Interviewer: The target is a helix-turn-helix transcriptional regulator from Staphylococcaceae: MFKLSNFKYNLRKARKSRKMTQVQLAEKIGASSQVISNLERGYTNPRGQDIERIAHALNYPVNSLISSDIKLDFEPIIFSDKAAFDSLPKSEQKRIYETLQEQADFLVQRAVKNNQPK

The starting antibody Fv, numbered sequentially along each of VH and VL, is: VH: EVQLVESGGGLVQPGGSLRLSCAASGFTFSDYNMNWVRQAPGKGLEWVGEILVEFNDYTTHYAESVKGRFTISRDDSKNSLYLQMNSLKTEDTAVYYCARENYDYNEDGNVTLYLDPWGQGTTVTVSS VL: DIVMTQTPLSLSVTPGQPASISCKSSQSVVDDEGDTELNWVLQKPGQSPQRLIYEGKRRASGVPDRFSGSGSGTDFTLKISRVEAEDVGVYYCMQLLNLPTFGQGTKLEIK

In silico complex, binder last:
């Protein structure tokens, strides 16, 4: 099942994994930087042929760009006081996210291990 | 130089229709999202809606106050932005501005947005 | 929709004195990269709006350095260190993170 709400997060993750700025990705697909900004803000979903162009430019699997990642549906767990989080310096916001990612990875690994057949 | 010029304003009765145009010059029009913003007499600025670029399927978004009555379109071959206004109400009386959604890059190479330029505006009066 | 609330709505200032305008948003205007999508716009009497500050703090080209923007998250401030006669007009904050919205405006007048 294709979940379009996840595309903005998958795109950003893929782009950052290739150490590519928004302007660099836009140049590589022959589009204005506005295009990448619109996609990463969740303003629109890409057309299927454009997904393939983006995946090719990133050298990244199409299925990973369109995947249903649990991370993107975590509104209830993101922050009960979003305004307090957003008022923090950018460096503190990044530190909090990094810590959350480490804990999420640990919990997923534990859950995968506990649900393997013996 | 970068310019936006609105036209098509005028006097119209409630329930009527009017089509505004915005002619762009001095930049690659097809690269930018475009916006309509209005200002009722003696009041503040109110965002009306936007239209994205062709790559983003010309997706449009509207303020709740105009949704279902107003339609934004663009013709990139003519460097033109349009606002079709239907079922007009007296509260739609305003000066209507078109504005380019421009961008700059921050230190991380990410886009940051602002409206520039703005047109000179065209006046719509909805009165019986 | 993100509601933008400005205070004060009207400000009367003696030339040469400082001015300060507050803008509060109902939700964060900081994107997932940590970048602020908060703008300040000035509309001088009889003119179209013009950009003043973007990214919460960056002055647009041609804007005097007596203007400064600060804040983060939901709380933002525009300051004018020494108000001049040409600063008269209505100042709006606006956000471009999601469906654009404006504050109500702050009218700056000279005493």
């Amino acid at each position: 099942m294709f979940k379009l709400s996840n595309f903005k997060y998958n795109l950003r993750k893929a782009r950052k994994s290739r150490k590519m700025t928004q302007v660099q990705l836009a140049e590589k697909i022959g589009a204005s930087s506005q295009v990448i900004s619109n996609l990463e803000r969740g303003y629109t979903n890409p057309r299927g042929q454009d997904i393939e162009r983006i995946a090719h430019a990133l050298n990244y699997p199409v299925n990973s760009l369109i995947s249903s990642d649990i991370k993107l549906d975590f509104e209830p767990i993101i922050f009960s006081d979003k305004a307090a989080f957003d008022s923090l310096p950018k460096s503190e916001q990044k530190r909090i996210y990094e810590t959350l990612q480490e804990q999420a990875d640990f919990l997923v690994q534990r859950a995968v291990k506990n649900n393997q057949p013996k | 130089e970068v310019q936006l010029v609105e036209s098509g304003g005028g006097l119209v009765q409630p329930g009527g229709s009017l089509r505004l145009s915005c002619a762009a010059s001095g930049f690659t029009f097809s690269d930018y999202n475009m916006n309509w913003v209005r200002q009722a007499p003696g009041k503040g600025l109110e965002w009306v809606g936007e239209i994205l670029v062709e790559f983003n399927d010309y997706t449009t978004h509207y303020a709740e106050s105009v949704k279902g009555r107003f339609t934004i379109s663009r013709d990139d071959s003519k460097n033109s932005l349009y606002l079709q206004m239907n079922s007009l109400k007296t509260e739609d009386t305003a000066v209507y501005y078109c504005a380019r959604e421009n961008y700059d890059y921050n230190e991380d190479g990410n886009v940051t947005l602002y409206l520039d330029p703005w047109g000179q505006g065209t006046t719509v009066t909805v009165s019986s | 929709d993100i509601v933008m609330t400005q205070t004060p709505l009207s400000l009367s200032v003696t030339p040469g004195q400082p001015a300060s305008i507050s803008c509060k948003s109902s939700q964060s205007v900081v994107d997932d990269e940590g970048d602020t999508e908060l703008n300040w716009v000035l509309q001088k009497p009889g003119q179209s709006p013009q950009r003043l500050i973007y990214e919460g703090k960056r002055r647009a080209s041609g804007v005097p350095d007596r203007f400064s923007g600060s804040g983060s998250g939901t709380d933002f401030t525009l300051k004018i260190s020494r108000v001049e006669a040409e600063d008269v007009g209505v100042y709006y904050c606006m956000q471009l993170l999601n469906l654009p919205t404006f504050g109500q405006g702050t009218k700056l007048e000279i005493k």

Designer: All structures and binding outcomes here are computed predictions, not measurements.

Interviewer: VH D57, in CDR-H2, has no steady target contact. Does D57->Y compromise binding?

Designer: No, it's a predicted improvement, and becomes the working design. The tyrosine lies against target P46 and R47, hydrogen-bonding to the R47 backbone and D50. Its longer reach probably bridges a gap that aspartate cannot.

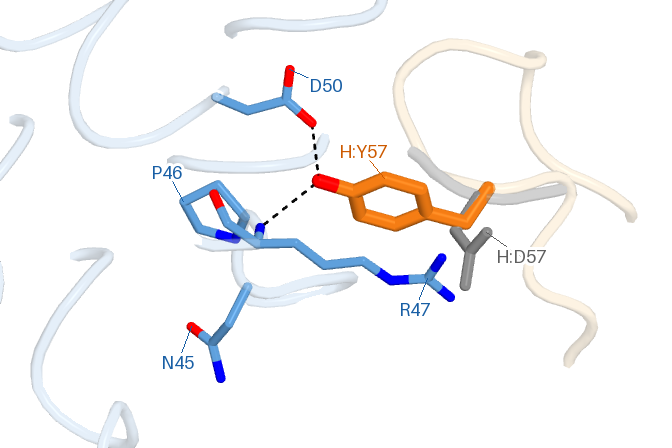
VH D57->Y near target N45, P46, R47 and D50, with the old side chain gray, the new orange and target residues blue. The close-ups each come from a single predicted structure, whose polar contacts are dashed; some don't hold up in repeat predictions, and the text doesn't count them.

Interviewer: VH Y103, in CDR-H3, rests against target S33 and Q34. Gain, loss or no change from Y103->R?

Designer: A predicted gain, so it stays. Arginine hydrogen-bonds to both residues and still leans on Q34. This polar patch seems to reward flexible hydrogen-bond donors, though contacts around target Q22 also rearrange.

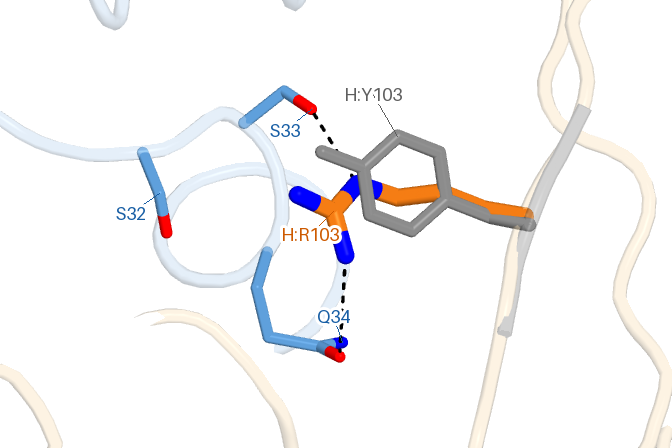
VH Y103->R beside target S32, S33 and Q34.

Interviewer: VL L97, in CDR-L3, makes no lasting target contact. Does L97->Y improve binding over the working design?

Designer: No, predicted binding declines sharply, and the swap is dropped. The complex cannot be modelled reliably, so there are no contacts to explain why.

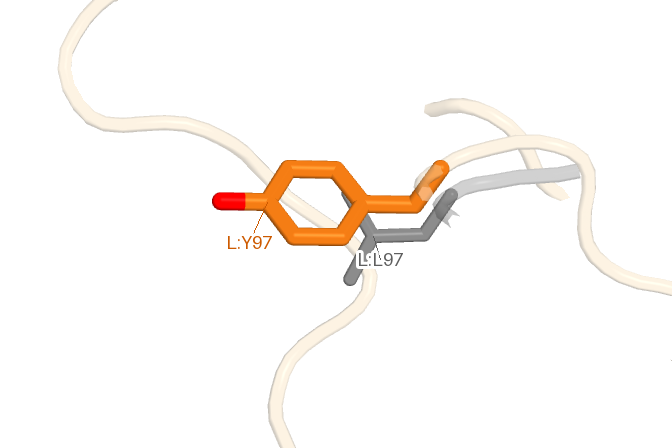
VL L97->Y, with no target residue close enough to show.

Interviewer: VH Y105 hydrogen-bonds to target Q22 and S33 and sits against Q22 and V23. Where does the Y105->H variant stand?

Designer: Behind the working design in predicted binding. Histidine keeps the target V23 contact and S33 bond but loses Q22. The smaller ring probably cannot span the whole patch.

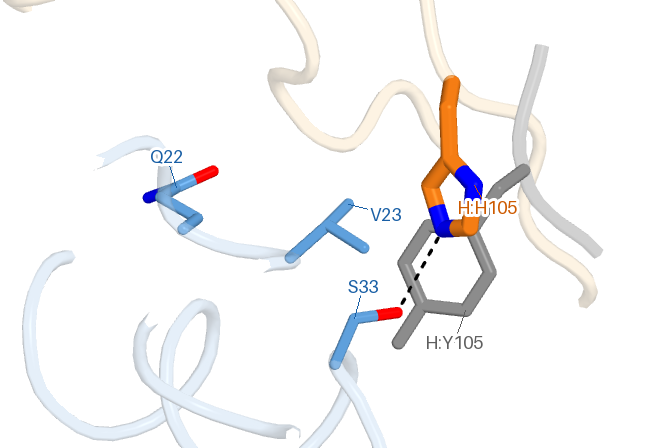
VH Y105->H with target Q22, V23 and S33.

Interviewer: VH D31 touches target S32 and bonds to it through its backbone, while VL L99 has no steady contact. Do VH D31->S and VL L99->F leave binding intact?

Designer: Yes, essentially untouched in the prediction, and neither is kept. The serine only grazes target S32 and Q34, while the phenylalanine meets target Y43. Gains and losses may cancel.

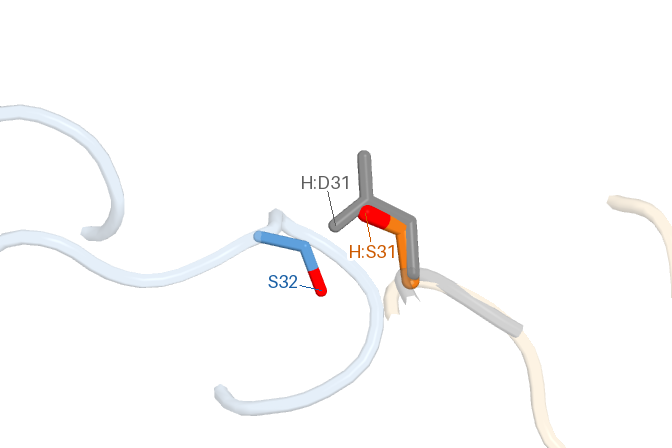
VH D31->S next to target S32.

Interviewer: Back at VH Y105, which spans target Q22, V23 and S33, does Y105->T compromise binding?

Designer: Yes, it compromises predicted binding. Threonine merely brushes target V23 and makes neither hydrogen bond. Together with the histidine result, this suggests the site needs tyrosine's length, so tyrosine stays.

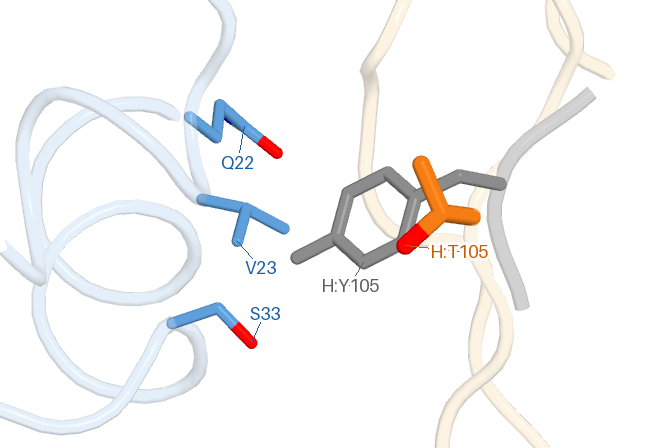
VH Y105->T with target Q22, V23 and S33.

Interviewer: VH E101 hydrogen-bonds to target Q34 and forms a salt bridge with R41. VL E33 forms salt bridges with target R12 and K16. Gain, loss or no change from VH E101->L with VL E33->T?

Designer: A large predicted loss, so both are discarded. No dependable pose emerges. Removing acids that face basic target residues is a plausible cause, but neither swap can be blamed individually.

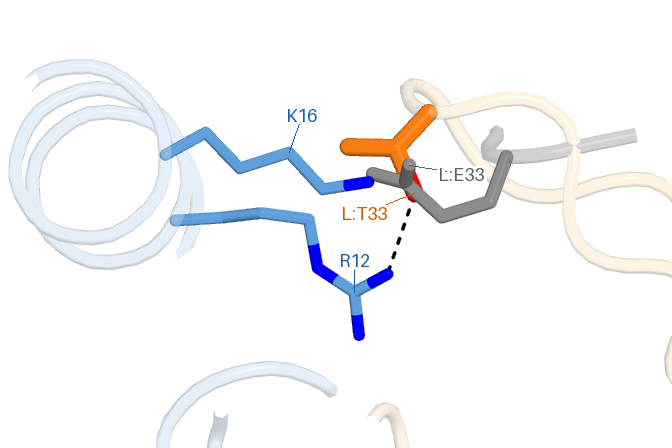
VL E33->T near target R12 and K16.

Interviewer: VH N33, in CDR-H1, lies against target Q34, bonds to it through its backbone, and hydrogen-bonds to target N38. VL E33 pairs with target R12 and K16. Does VH N33->S with VL E33->A improve binding?

Designer: No, predicted binding falls steeply, and the working design stands. The pose is too uncertain to read. Both shorter side chains may fall short of their polar partners, in unknown proportions of harm.

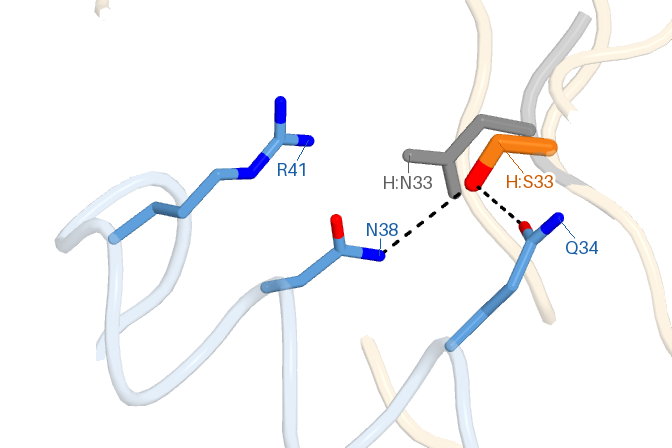
VH N33->S with target Q34, N38 and R41.

Interviewer: VH R103 hydrogen-bonds to target S33 and Q34. Where does R103->D stand?

Designer: Behind the working design, by prediction. Aspartate still bonds to target S33 and touches Q34, but the Q34 bond goes, and VH Y105 loses target Q22. Arginine's reach and donor groups probably suit this site better than aspartate or tyrosine.

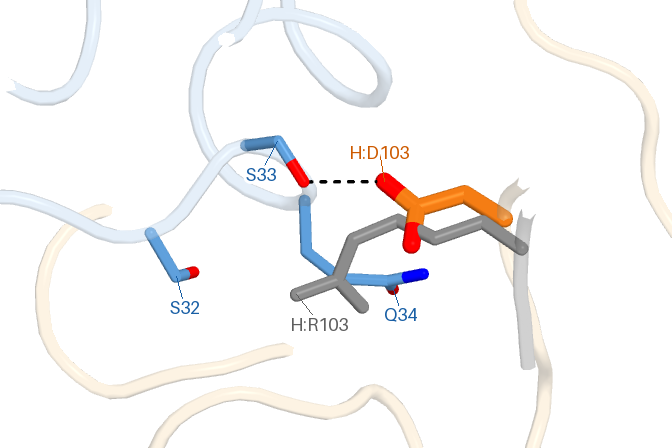
VH R103->D beside target S32, S33 and Q34.

Interviewer: VL V30, in CDR-L1, touches target D86. Does V30->H leave binding intact?

Designer: Yes, predicted binding is about the same. Histidine finds no steady partner, suggesting that the target D86 contact matters little. Valine is retained.

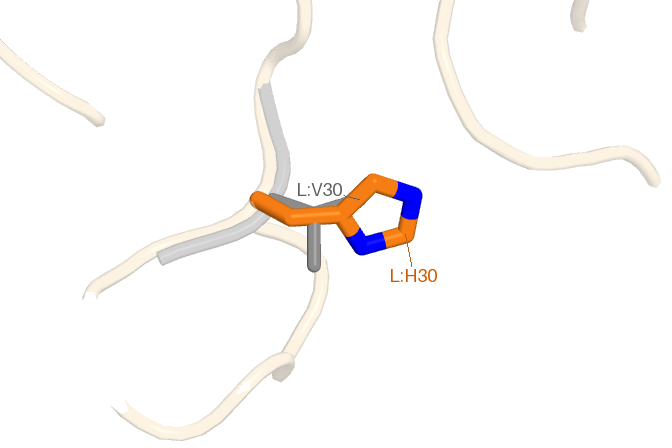
VL V30->H, with no target residue within drawing range.

Interviewer: VH V53 skims target Q34, V35 and N38, and VL E33 has its salt bridges to target R12 and K16. Do VH V53->L and VL E33->Y compromise binding?

Designer: No, the variant matches the working design in the prediction, and isn't adopted. Leucine settles against target Q34 and V35, while tyrosine touches target R12 without either salt bridge. Better packing may offset the lost charge, or those bridges may be dispensable.

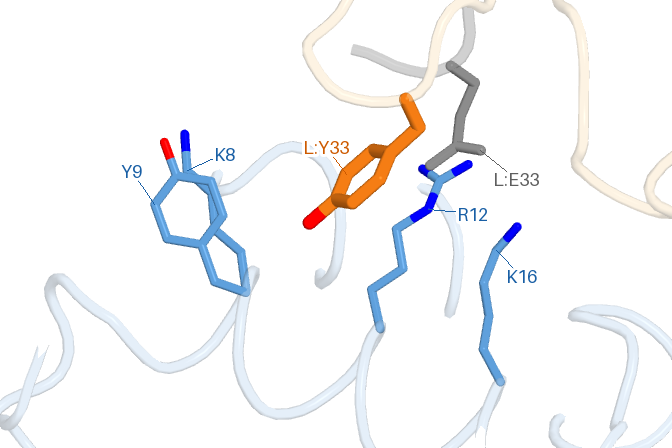
VL E33->Y among target K8, Y9, R12 and K16.

Interviewer: VH E50 only grazes target Y43, and VL L97 has no steady contact. Gain, loss or no change from VH E50->S with VL L97->Y?

Designer: A predicted gain, and both join the working design. Neither new residue adds a contact, but the pose shifts: VH L52 meets target T44, and VH Y57 bonds to target Q49 and presses on D50, while some other contacts lapse. Since VL L97->Y alone fares so badly, the serine changes its effect, perhaps by making room for the ring. VH E50->S alone is untested.

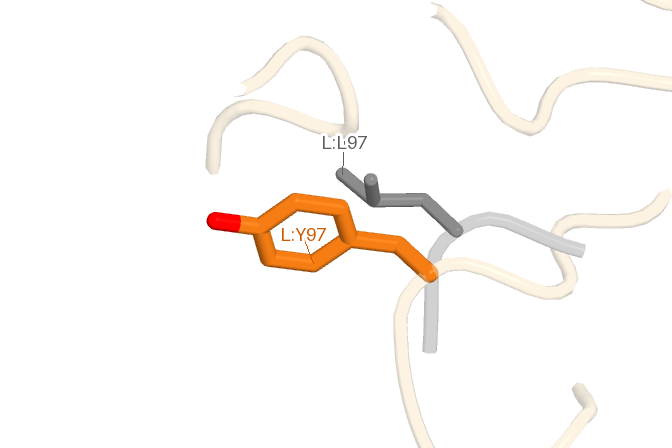
VL L97->Y in the paired variant, with no target residue near enough to draw.

Interviewer: VL L96 hydrogen-bonds through its backbone to target R41. Does L96->D improve binding?

Designer: No, predicted binding declines, so leucine stays. Aspartate keeps that bond but forms no salt bridge, and VH Y57, R103 and Y105 lose hydrogen bonds. Leucine may help support the neighboring loops.

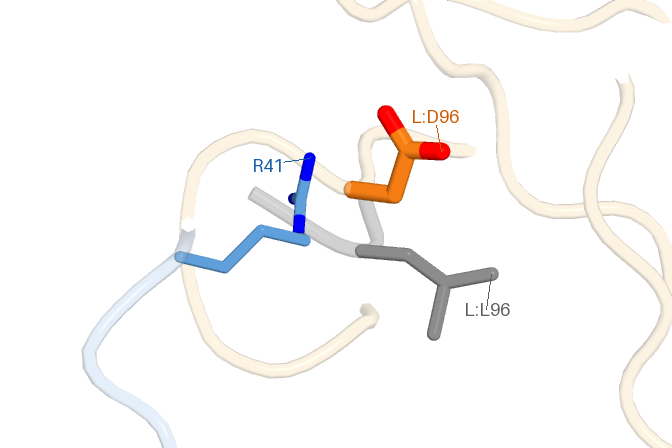
VL L96->D beside target R41.

Interviewer: VL N98 lightly touches target R41 and Y43, and VL P100 brushes that same Y43. Where does N98->R with P100->A stand?

Designer: Ahead in predicted binding, and both are kept. Arginine only skims target Y43, and alanine has no steady contact. Elsewhere, VL L99 gains a backbone bond to target Y43, and VL D32 replaces VL D35 in pairing with target R12. The benefit may come indirectly from CDR-L3 resettling, and cannot be assigned to either swap.

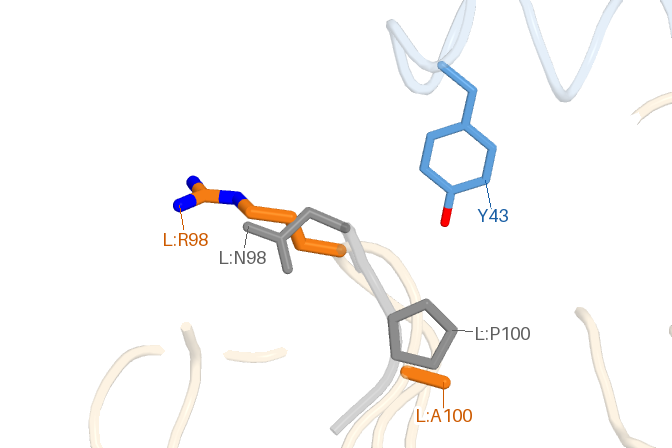
VL N98->R and P100->A near target Y43.

Interviewer: Which design is best overall?

Designer: The one carrying VH E50->S, D57->Y and Y103->R with VL L97->Y, N98->R and P100->A. It is predicted to bind far better than the start, with a confidently modelled interface: VH: EVQLVESGGGLVQPGGSLRLSCAASGFTFSDYNMNWVRQAPGKGLEWVGSILVEFNYYTTHYAESVKGRFTISRDDSKNSLYLQMNSLKTEDTAVYYCARENRDYNEDGNVTLYLDPWGQGTTVTVSS VL: DIVMTQTPLSLSVTPGQPASISCKSSQSVVDDEGDTELNWVLQKPGQSPQRLIYEGKRRASGVPDRFSGSGSGTDFTLKISRVEAEDVGVYYCMQLYRLATFGQGTKLEIK

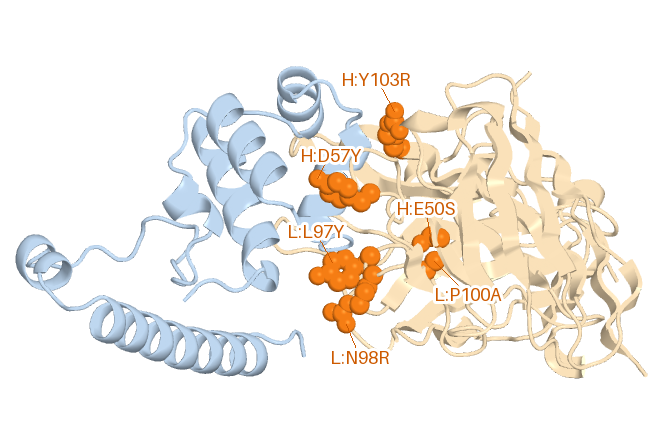
The whole final complex, with the target pale blue, the binder pale orange and the changed side chains as orange spheres.

Interviewer: What does this target want from a binder?

Designer: The predictions favor long side chains that can hydrogen-bond: tyrosine at VH 57 for target R47 and D50, arginine at VH 103 for target S33 and Q34, and tyrosine at VH 105 for target V23 and S33. Around them, VH N33 and N56 bond to target N38, while hydrophobic VH L52 and F55 cover target Y43 and V35, respectively. Acidic VL D31, D32 and E33 meet the basic patch at target R12 and K16, and VL E37 pairs with target R41.

In CDR-L3, they favor keeping VL L96 and combining VL R98 with A100, where the bonds to the target come from the loop's backbone. They disfavor smaller residues at VH 105, aspartate at VH 103 or VL 96, replacing VL E33 together with VH N33 or E101, and tyrosine at VL 97 without serine at VH 50.